The site on this hemerythrin domain-containing protein from Sedimenticola posed a problem of mixed chemistry. Its largely helical surface set a hydrophobic patch among acidic and basic side chains, so a binder had to cover nonpolar groups while accommodating charges of both signs. All structures and binding effects described here were predicted by computation, not measured.

Target sequence: MQRNQYLRNLSSEHHQALALARDIKKACSTNEQQDALIKRVEAIFVAELLPHFDIEEQTILPALKRVGETSLVTKTLQDHAHLKKLAKSLAEPGSLVAFSSALKEHVRFEERTLFEVCQSVLTDDELATIDSLHRQSER

Starting 68-residue minibinder: QRFSEQSIRQFFSRLGFLLEFLANHYRRLLASGEARDPGVRREFAREAAREIRENRDRSIGRMERRAQ

This is the structural model for those sequences.
């Protein structure tokens, strides 16, 4: 019962993001062709990561703001902005590694801190509403 | 009504990232000299059009499902 049922789908998306971070790090360490890797990361960013950020910003962050967790809201928005900035410059030296590291650390923050606080301070009804809005956005 | 406006803003935000990525890709083709080849330019244009269409179709599908 570690992850609340209403956050499990968002956590599943986090596992996919961690897999991407690992793939980037492995490809960079083997000196593989970066252009194909950049294209893959950019495609996943637009198709999966941006919608994931949008749902968090529309559902989770307003709910946490209402209960006074403004520091977590600010941190999350800062991480999203940082990843967006890095995504636009993946061809720069070191940028793929920086993106991978930032993505991994951001997902760890969301899993270890943000979502744990959500489960502690939000009601089941609020969590169910977040899940419902997420499901609507994916349908 | 509010969901429609938010969905439109999200669509344009995601399109903006896609266009920036495409511009960056073409800039790399210019820098490498590959863009001198007309075949490379045609393939880039074809791929760009496909990616824009796929992003549009994905976004429209989300907006239509949310409206139901």
């Amino acid at each position: 019962m570690q992850r609340n049922q209403y956050l499990r789908n968002l956590s599943s998306e986090h596992h996919q993001a961690l897999a991407l971070a690992r793939d980037i790090k492995k490809a960079c360490s083997t000196n593989e062709q970066q252009d194909a890797l950049i294209k893959r990361v950019e495609a996943i960013f637009v198709a999966e990561l941006l919608p994931h950020f949008d749902i968090e910003e529309q559902t989770i962050l307003p709910a946490l703001k209402r209960v006074g967790e403004t520091s977590l809201v600010t941190k999350t928005l800062q991480d999203h902005a940082h990843l967006k900035k890095l995504a636009k410059s993946l061809a720069e030296p070191g940028s793929l590694v920086a993106f991978s590291s930032a993505l991994k650390e951001h997902v760890r923050f969301e899993e270890r801190t943000l979502f744990e606080v959500c489960q502690s301070v939000l009601t089941d009804d609020e969590l169910a509403t977040i899940d419902s809005l997420h499901r609507q956005s994916e349908r | 009504q509010r969901f429609s406006e938010q969905s439109i803003r999200q669509f344009f935000s995601r399109l903006g990232f896609l266009l920036e990525f495409l511009a960056n890709h073409y800039r790399r083709l210019l820098a490498s000299g590959e863009a001198r080849d007309p075949g490379v330019r045609r393939e880039f244009a074809r791929e760009a059009a496909r990616e824009i269409r796929e992003n549009r179709d994905r976004s429209i599908g989300r907006m239509e499902r949310r409206a139901q």

The binder's first helix laid Phe17 and Phe21 across the patch formed by target Phe45, Val46, Leu50 and Ala87, with polar residues on either side. Its second helix reached target Ala47, Pro51 and the C-terminal end through arginines. Each step changed the binder and was compared with the baseline, the best design up to that point.

Changing Phe21 to Trp was predicted to weaken binding greatly. The phenyl ring had rested against target Glu42, Phe45, Val46, Ala87 and Lys88, whereas the variant could not be placed reliably. The larger indole may not have fitted that space.

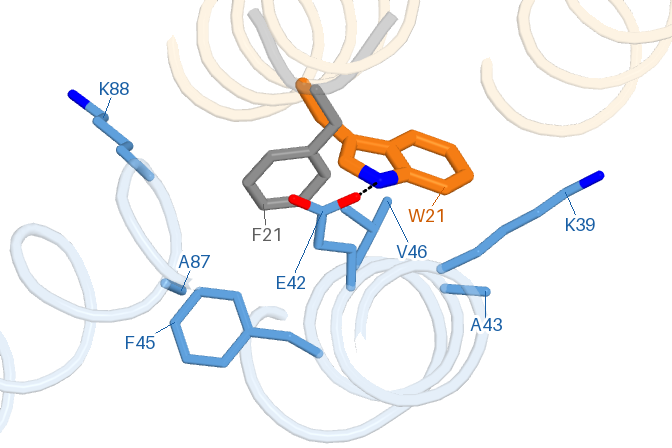
Phe21 to Trp near target Phe45, Val46 and Ala87, with the old side chain gray, the new one orange and target residues blue. The close-ups each come from a single predicted structure, whose polar contacts are dashed; the description keeps to bonds found in a majority of the models.

With Arg14 to Leu, predicted affinity fell sharply. Arginine had lain against target Leu50 and Pro51 and formed a salt bridge with Asp54; the leucine variant had no dependable binding mode. A purely nonpolar side chain may have suited this border between hydrophobic and polar surface poorly.

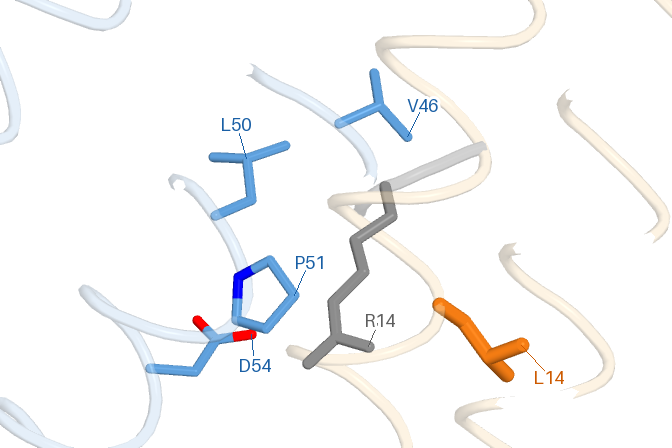
Arg14 to Leu, overlaid on the earlier pose, near target Leu50, Pro51 and Asp54.

The pairing of Asn24 to Leu and Arg62 to Met scored below the baseline. Leu24 gave up a hydrogen bond to the backbone of target Lys88 and only grazed the surface. Met62 stayed against target Pro51 but lacked arginine's hydrogen bond to the Ser137 backbone and salt bridge with Glu138. Either polar loss could have been responsible.

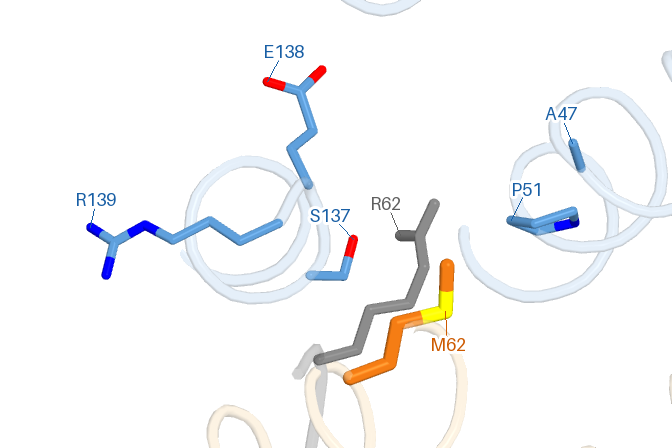
Arg62 to Met near target Pro51, Ser137 and Glu138.

Asn24 to Gln gave a poorer predicted binder. The longer amide still bonded to the backbone of target Lys88, but binder His25 lost its hydrogen bond to target Lys39. Accommodating the extra methylene may have nudged this part of the helix.

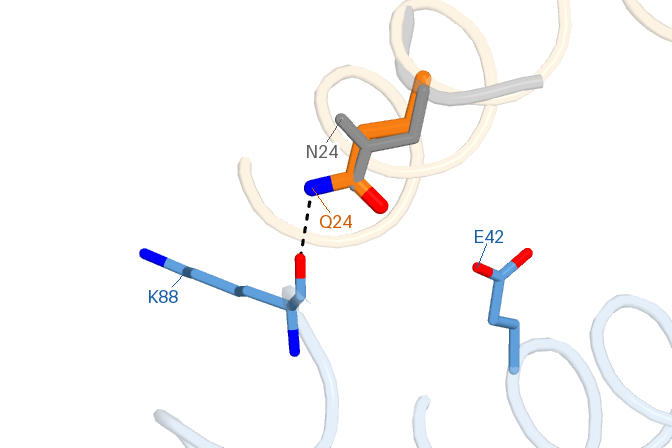
Asn24 to Gln near target Glu42 and Lys88.

Together, Gln6 to Arg and His25 to Arg increased predicted affinity. Arg6 lay against target Gln58, as glutamine had. Arg25 kept touching target Lys39 and exchanged histidine's hydrogen bond to it for a salt bridge with Glu42. That charge pair was a plausible source of the gain, although neither change was tested alone. Both entered the baseline.

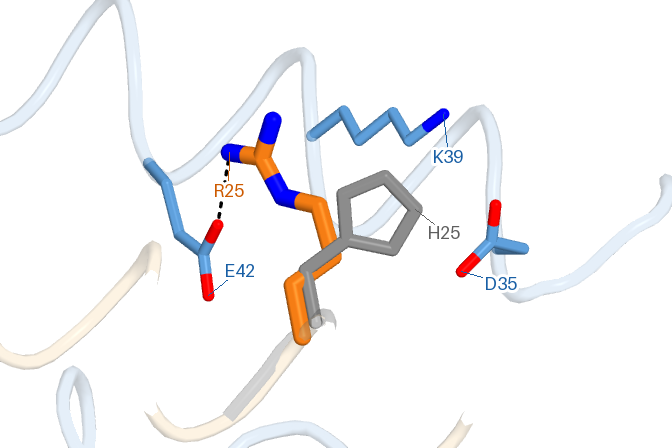
His25 to Arg near target Asp35, Lys39 and Glu42.

Combining Arg28 to Lys with Arg66 to His was predicted to be deleterious. Lys28 preserved the salt bridge with target Asp35 but lost arginine's contact with Ala91. His66 settled against target Gln136 and Ser137, which arginine had only brushed. Closer contact there evidently did not ensure a gain, and the cost could not be assigned to either change.

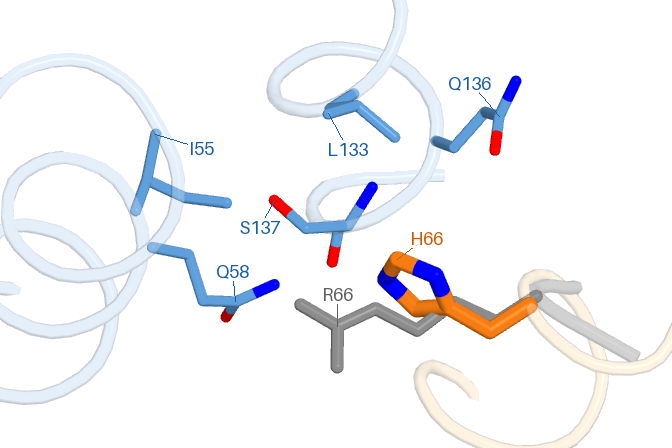
Arg66 to His near target Gln136 and Ser137.

Phe21 to Met scored far below the baseline. Methionine still reached target Glu42, Val46 and Ala87, but not Phe45 or Lys88. Binder Phe17 picked up contact with Ala87, while Arg28 lost its salt bridge to target Asp35. A flexible chain apparently could not replace the flat ring, and the effect spread along the helix.

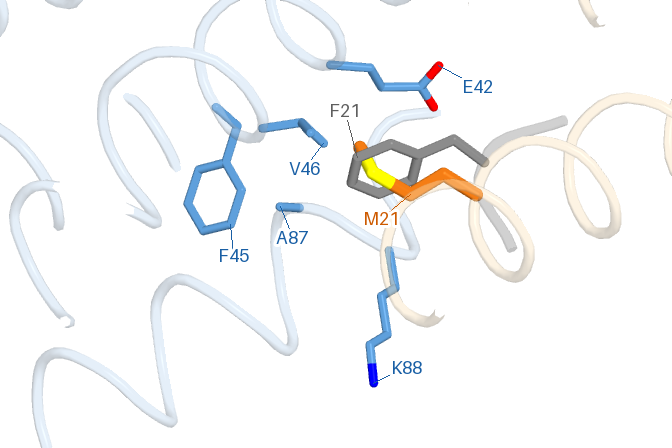
Phe21 to Met near target Phe45, Val46 and Lys88.

Predicted affinity decreased with Arg58 to Ser. The arginine had leaned on target Ala47, while serine made no lasting contact. It was probably too short to reach from the second helix.

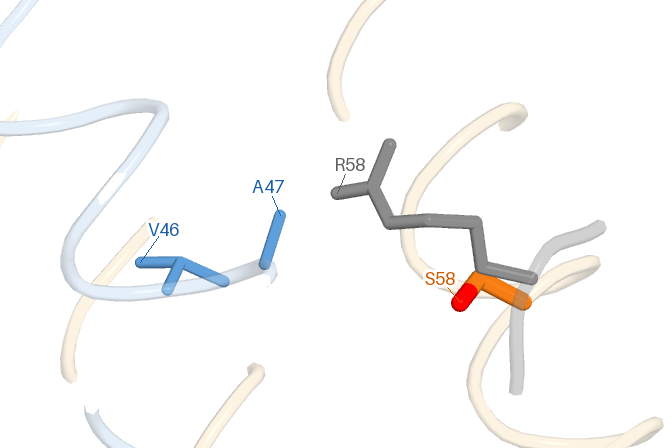
Arg58 to Ser near target Val46 and Ala47.

A step joining Phe17 to Trp with Arg62 to Val was predicted to weaken binding. Trp17 retained the phenyl ring's partners, target Phe45, Leu50, Lys84 and Lys88, while Val62 touched Ser137 and Arg139 in place of Pro51. Elsewhere, binder Gln10, Arg14 and Phe21 lost contact with target Asp54, Leu50 and Lys88, respectively. The bulkier ring may have displaced the first helix, though valine could also have contributed.

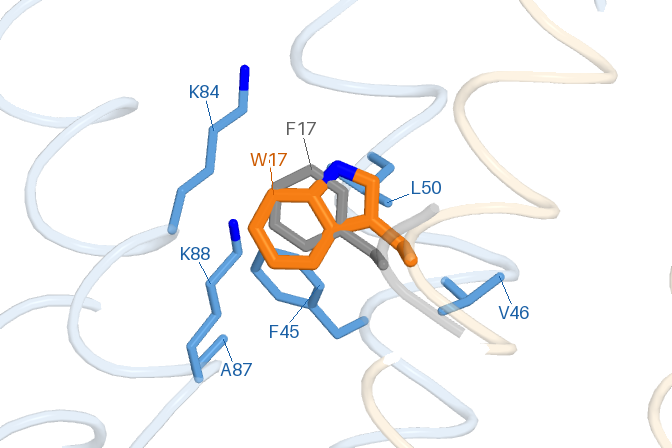
Phe17 to Trp near target Phe45, Leu50, Lys84 and Lys88.

Phe17 to Met plus Phe21 to Val made a much poorer predicted binder. Met17 covered similar ground to the old ring, trading target Lys84 for Ala87. Val21, however, reached only target Glu42 and no longer touched Phe45, Val46, Ala87 or Lys88. Reduced coverage of the hydrophobic patch was a likely cause, though the changes were not separated.

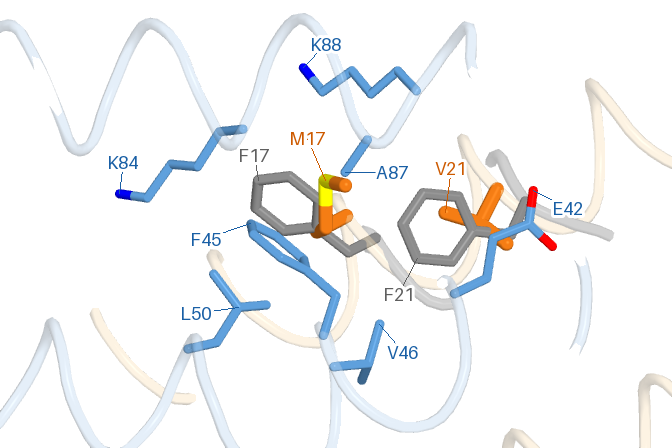
Phe17 to Met and Phe21 to Val near target Phe45, Val46, Leu50 and Ala87.

When Phe21 to Met was coupled with Arg28 to Phe, the design scored far below the baseline. No trustworthy arrangement with the target emerged. Met21 had already been costly alone, and phenylalanine could not reproduce the salt bridge from Arg28 to target Asp35, but its share of the loss was unknown.

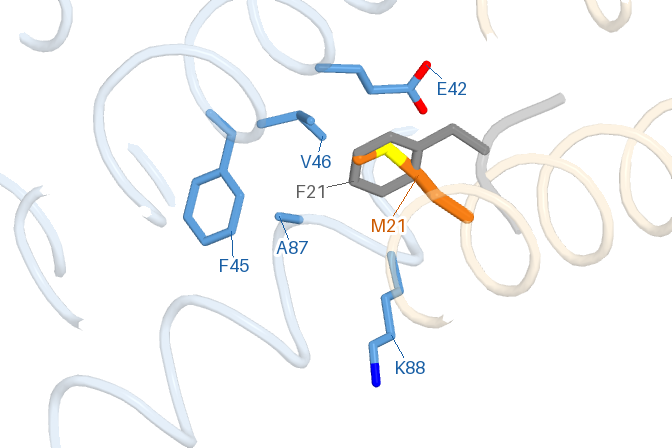
Phe21 to Met near target Glu42, Phe45 and Val46.

Arg14 to Asn was predicted to be beneficial. Asparagine gave up the contacts with target Leu50 and Pro51 and the salt bridge with Asp54, and instead formed a hydrogen bond to the backbone of Val46. The salt bridge was therefore dispensable, and its loss alone could not explain the leucine result. A compact amide able to satisfy a backbone group, which leucine's side chain cannot do, seemed to suit the position. Asn14 joined Arg6 and Arg25 in the baseline.

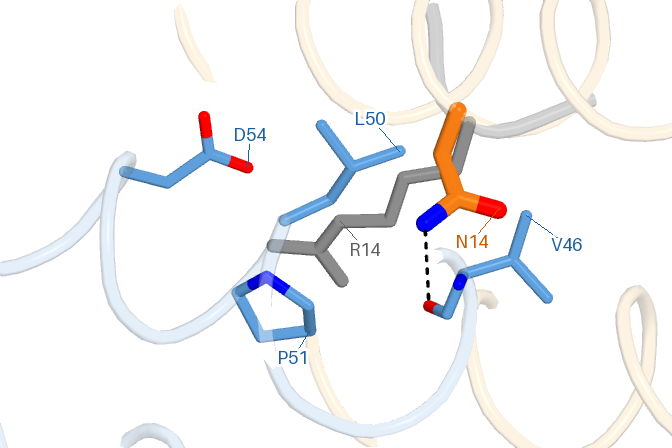
Arg14 to Asn near target Val46, Leu50 and Asp54.

Leu18 to Asn, made alongside Phe21 to Trp, greatly decreased predicted affinity. Leucine had only skimmed target Val46, while the phenyl ring had sat on the hydrophobic patch, and the variant's placement was uncertain. Trp21 alone had behaved similarly, so little could be learned about Asn18.

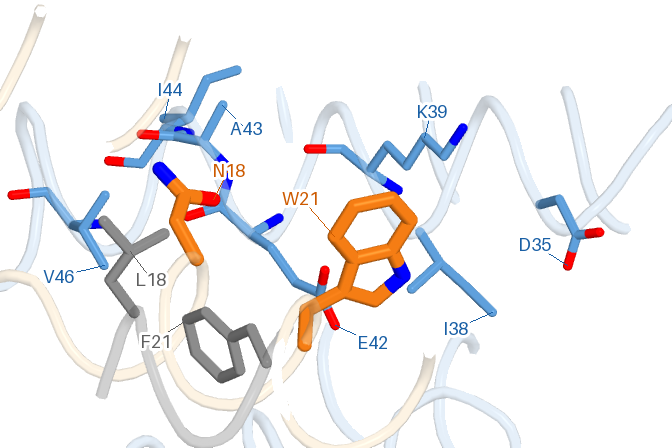
Leu18 to Asn and Phe21 to Trp, overlaid on the earlier pose, near target Glu42, Ala43 and Val46.

Glu20 to Arg with Glu47 to Pro was predicted to be strongly deleterious. In the baseline, these glutamates formed salt bridges with target Lys88 and Lys39, respectively; the variant yielded no convincing complex. Arginine could have been repelled by Lys88, while proline removed a charge and may have distorted the second helix.

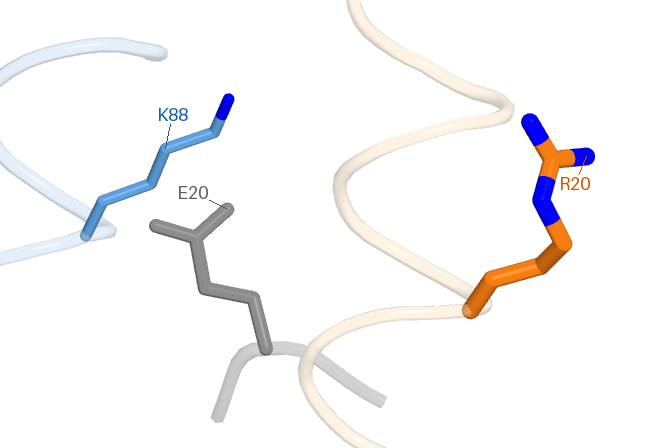
Glu20 to Arg, overlaid on the earlier pose, beside target Lys88.

Reversing a charge through Arg25 to Glu produced a far poorer predicted binder. Glutamate formed a salt bridge with target Lys39 in place of arginine's with Glu42. Meanwhile target Lys88 lost its salt bridge with binder Glu20, its contact with Phe21 and its backbone hydrogen bond with Asn24. Attraction to Lys39, perhaps with repulsion from Glu42, may have drawn the helix away from Lys88.

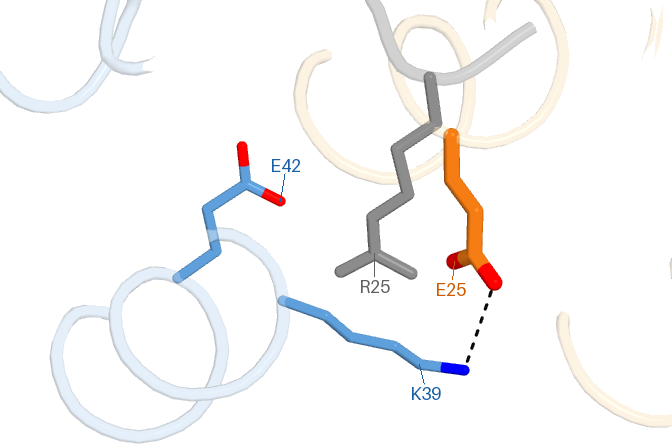
Arg25 to Glu near target Lys39 and Glu42.

Glu20 to Leu was predicted to weaken binding substantially. Leucine still lay against target Lys88 but could not form the salt bridge, and binder Phe21 also lost touch with that lysine. The carboxylate may have helped hold Lys88 beside the ring.

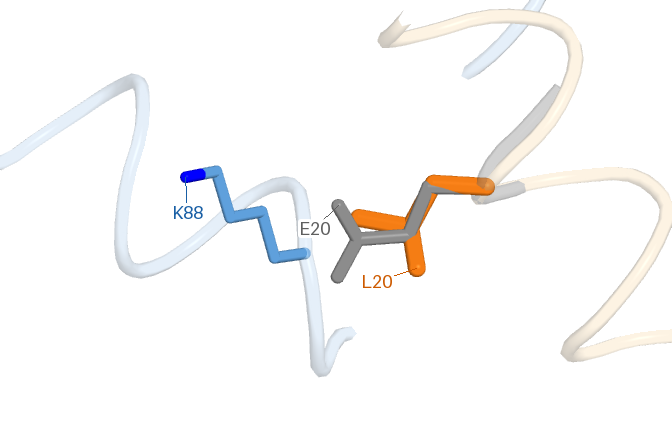
Glu20 to Leu beside target Lys88.

The Leu18 to Pro variant scored far below the baseline. It had no reliable position on the target, which losing leucine's faint contact with target Val46 hardly explained. Proline lacks a backbone amide hydrogen and probably disrupted the helix between Phe17 and Phe21.

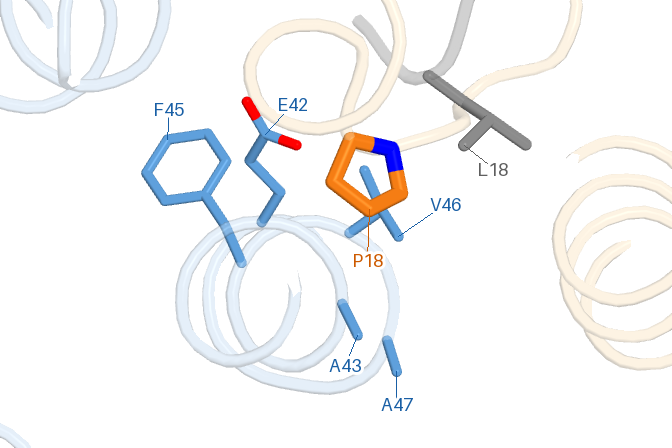
Leu18 to Pro, overlaid on the earlier pose, near target Phe45 and Val46.

On the baseline containing Asn14, Phe21 to Met lowered predicted affinity steeply. Methionine touched target Glu42 and Val46 but missed Phe45, Ala87 and Lys88. As before, binder Phe17 gained contact with Ala87 and Arg28 lost its salt bridge to target Asp35, suggesting that Asn14 had not relieved the need for the ring.

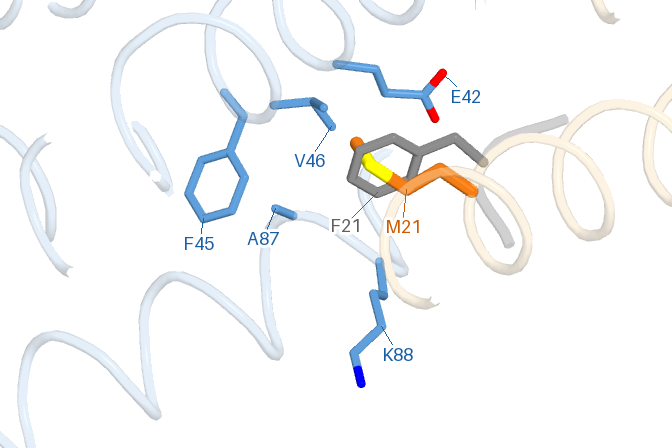
Phe21 to Met near target Glu42, Val46 and Ala87.

The best design overall carried Gln6 to Arg, Arg14 to Asn and His25 to Arg. It was a far better predicted binder than the starting design, with a confidently modelled interface.

Final sequence: QRFSERSIRQFFSNLGFLLEFLANRYRRLLASGEARDPGVRREFAREAAREIRENRDRSIGRMERRAQ

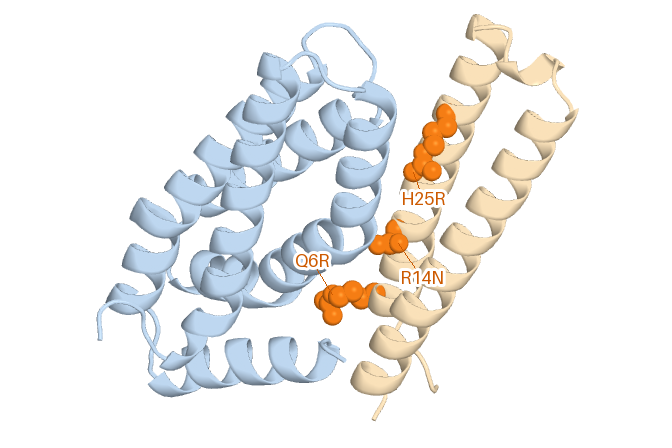
The final complex, with the target pale blue, the binder pale orange and side chains differing from the start shown as orange spheres.

The predictions favored an intact first helix presenting phenylalanine at binder positions 17 and 21 to the target's hydrophobic patch. The case was strongest at 21, where both larger and more flexible replacements fared badly; position 17 was only changed in combination. Around that core, they favored an acid at 20 for target Lys88, arginine at 25 for Glu42, and short amides at 14 and 24 for the backbones of Val46 and Lys88. Arg58 supplied useful reach to target Ala47. With less direct evidence, the predictions also supported Arg6 against target Gln58, Arg28 against Asp35 and Ala91, and second-helix Glu47, Arg62 and Arg66 for Lys39, Pro51 and Ser137, respectively. They disfavored proline within the helices, leucine at the polar positions 14 and 20, and an acid at 25, even though that acid found a salt bridge of its own.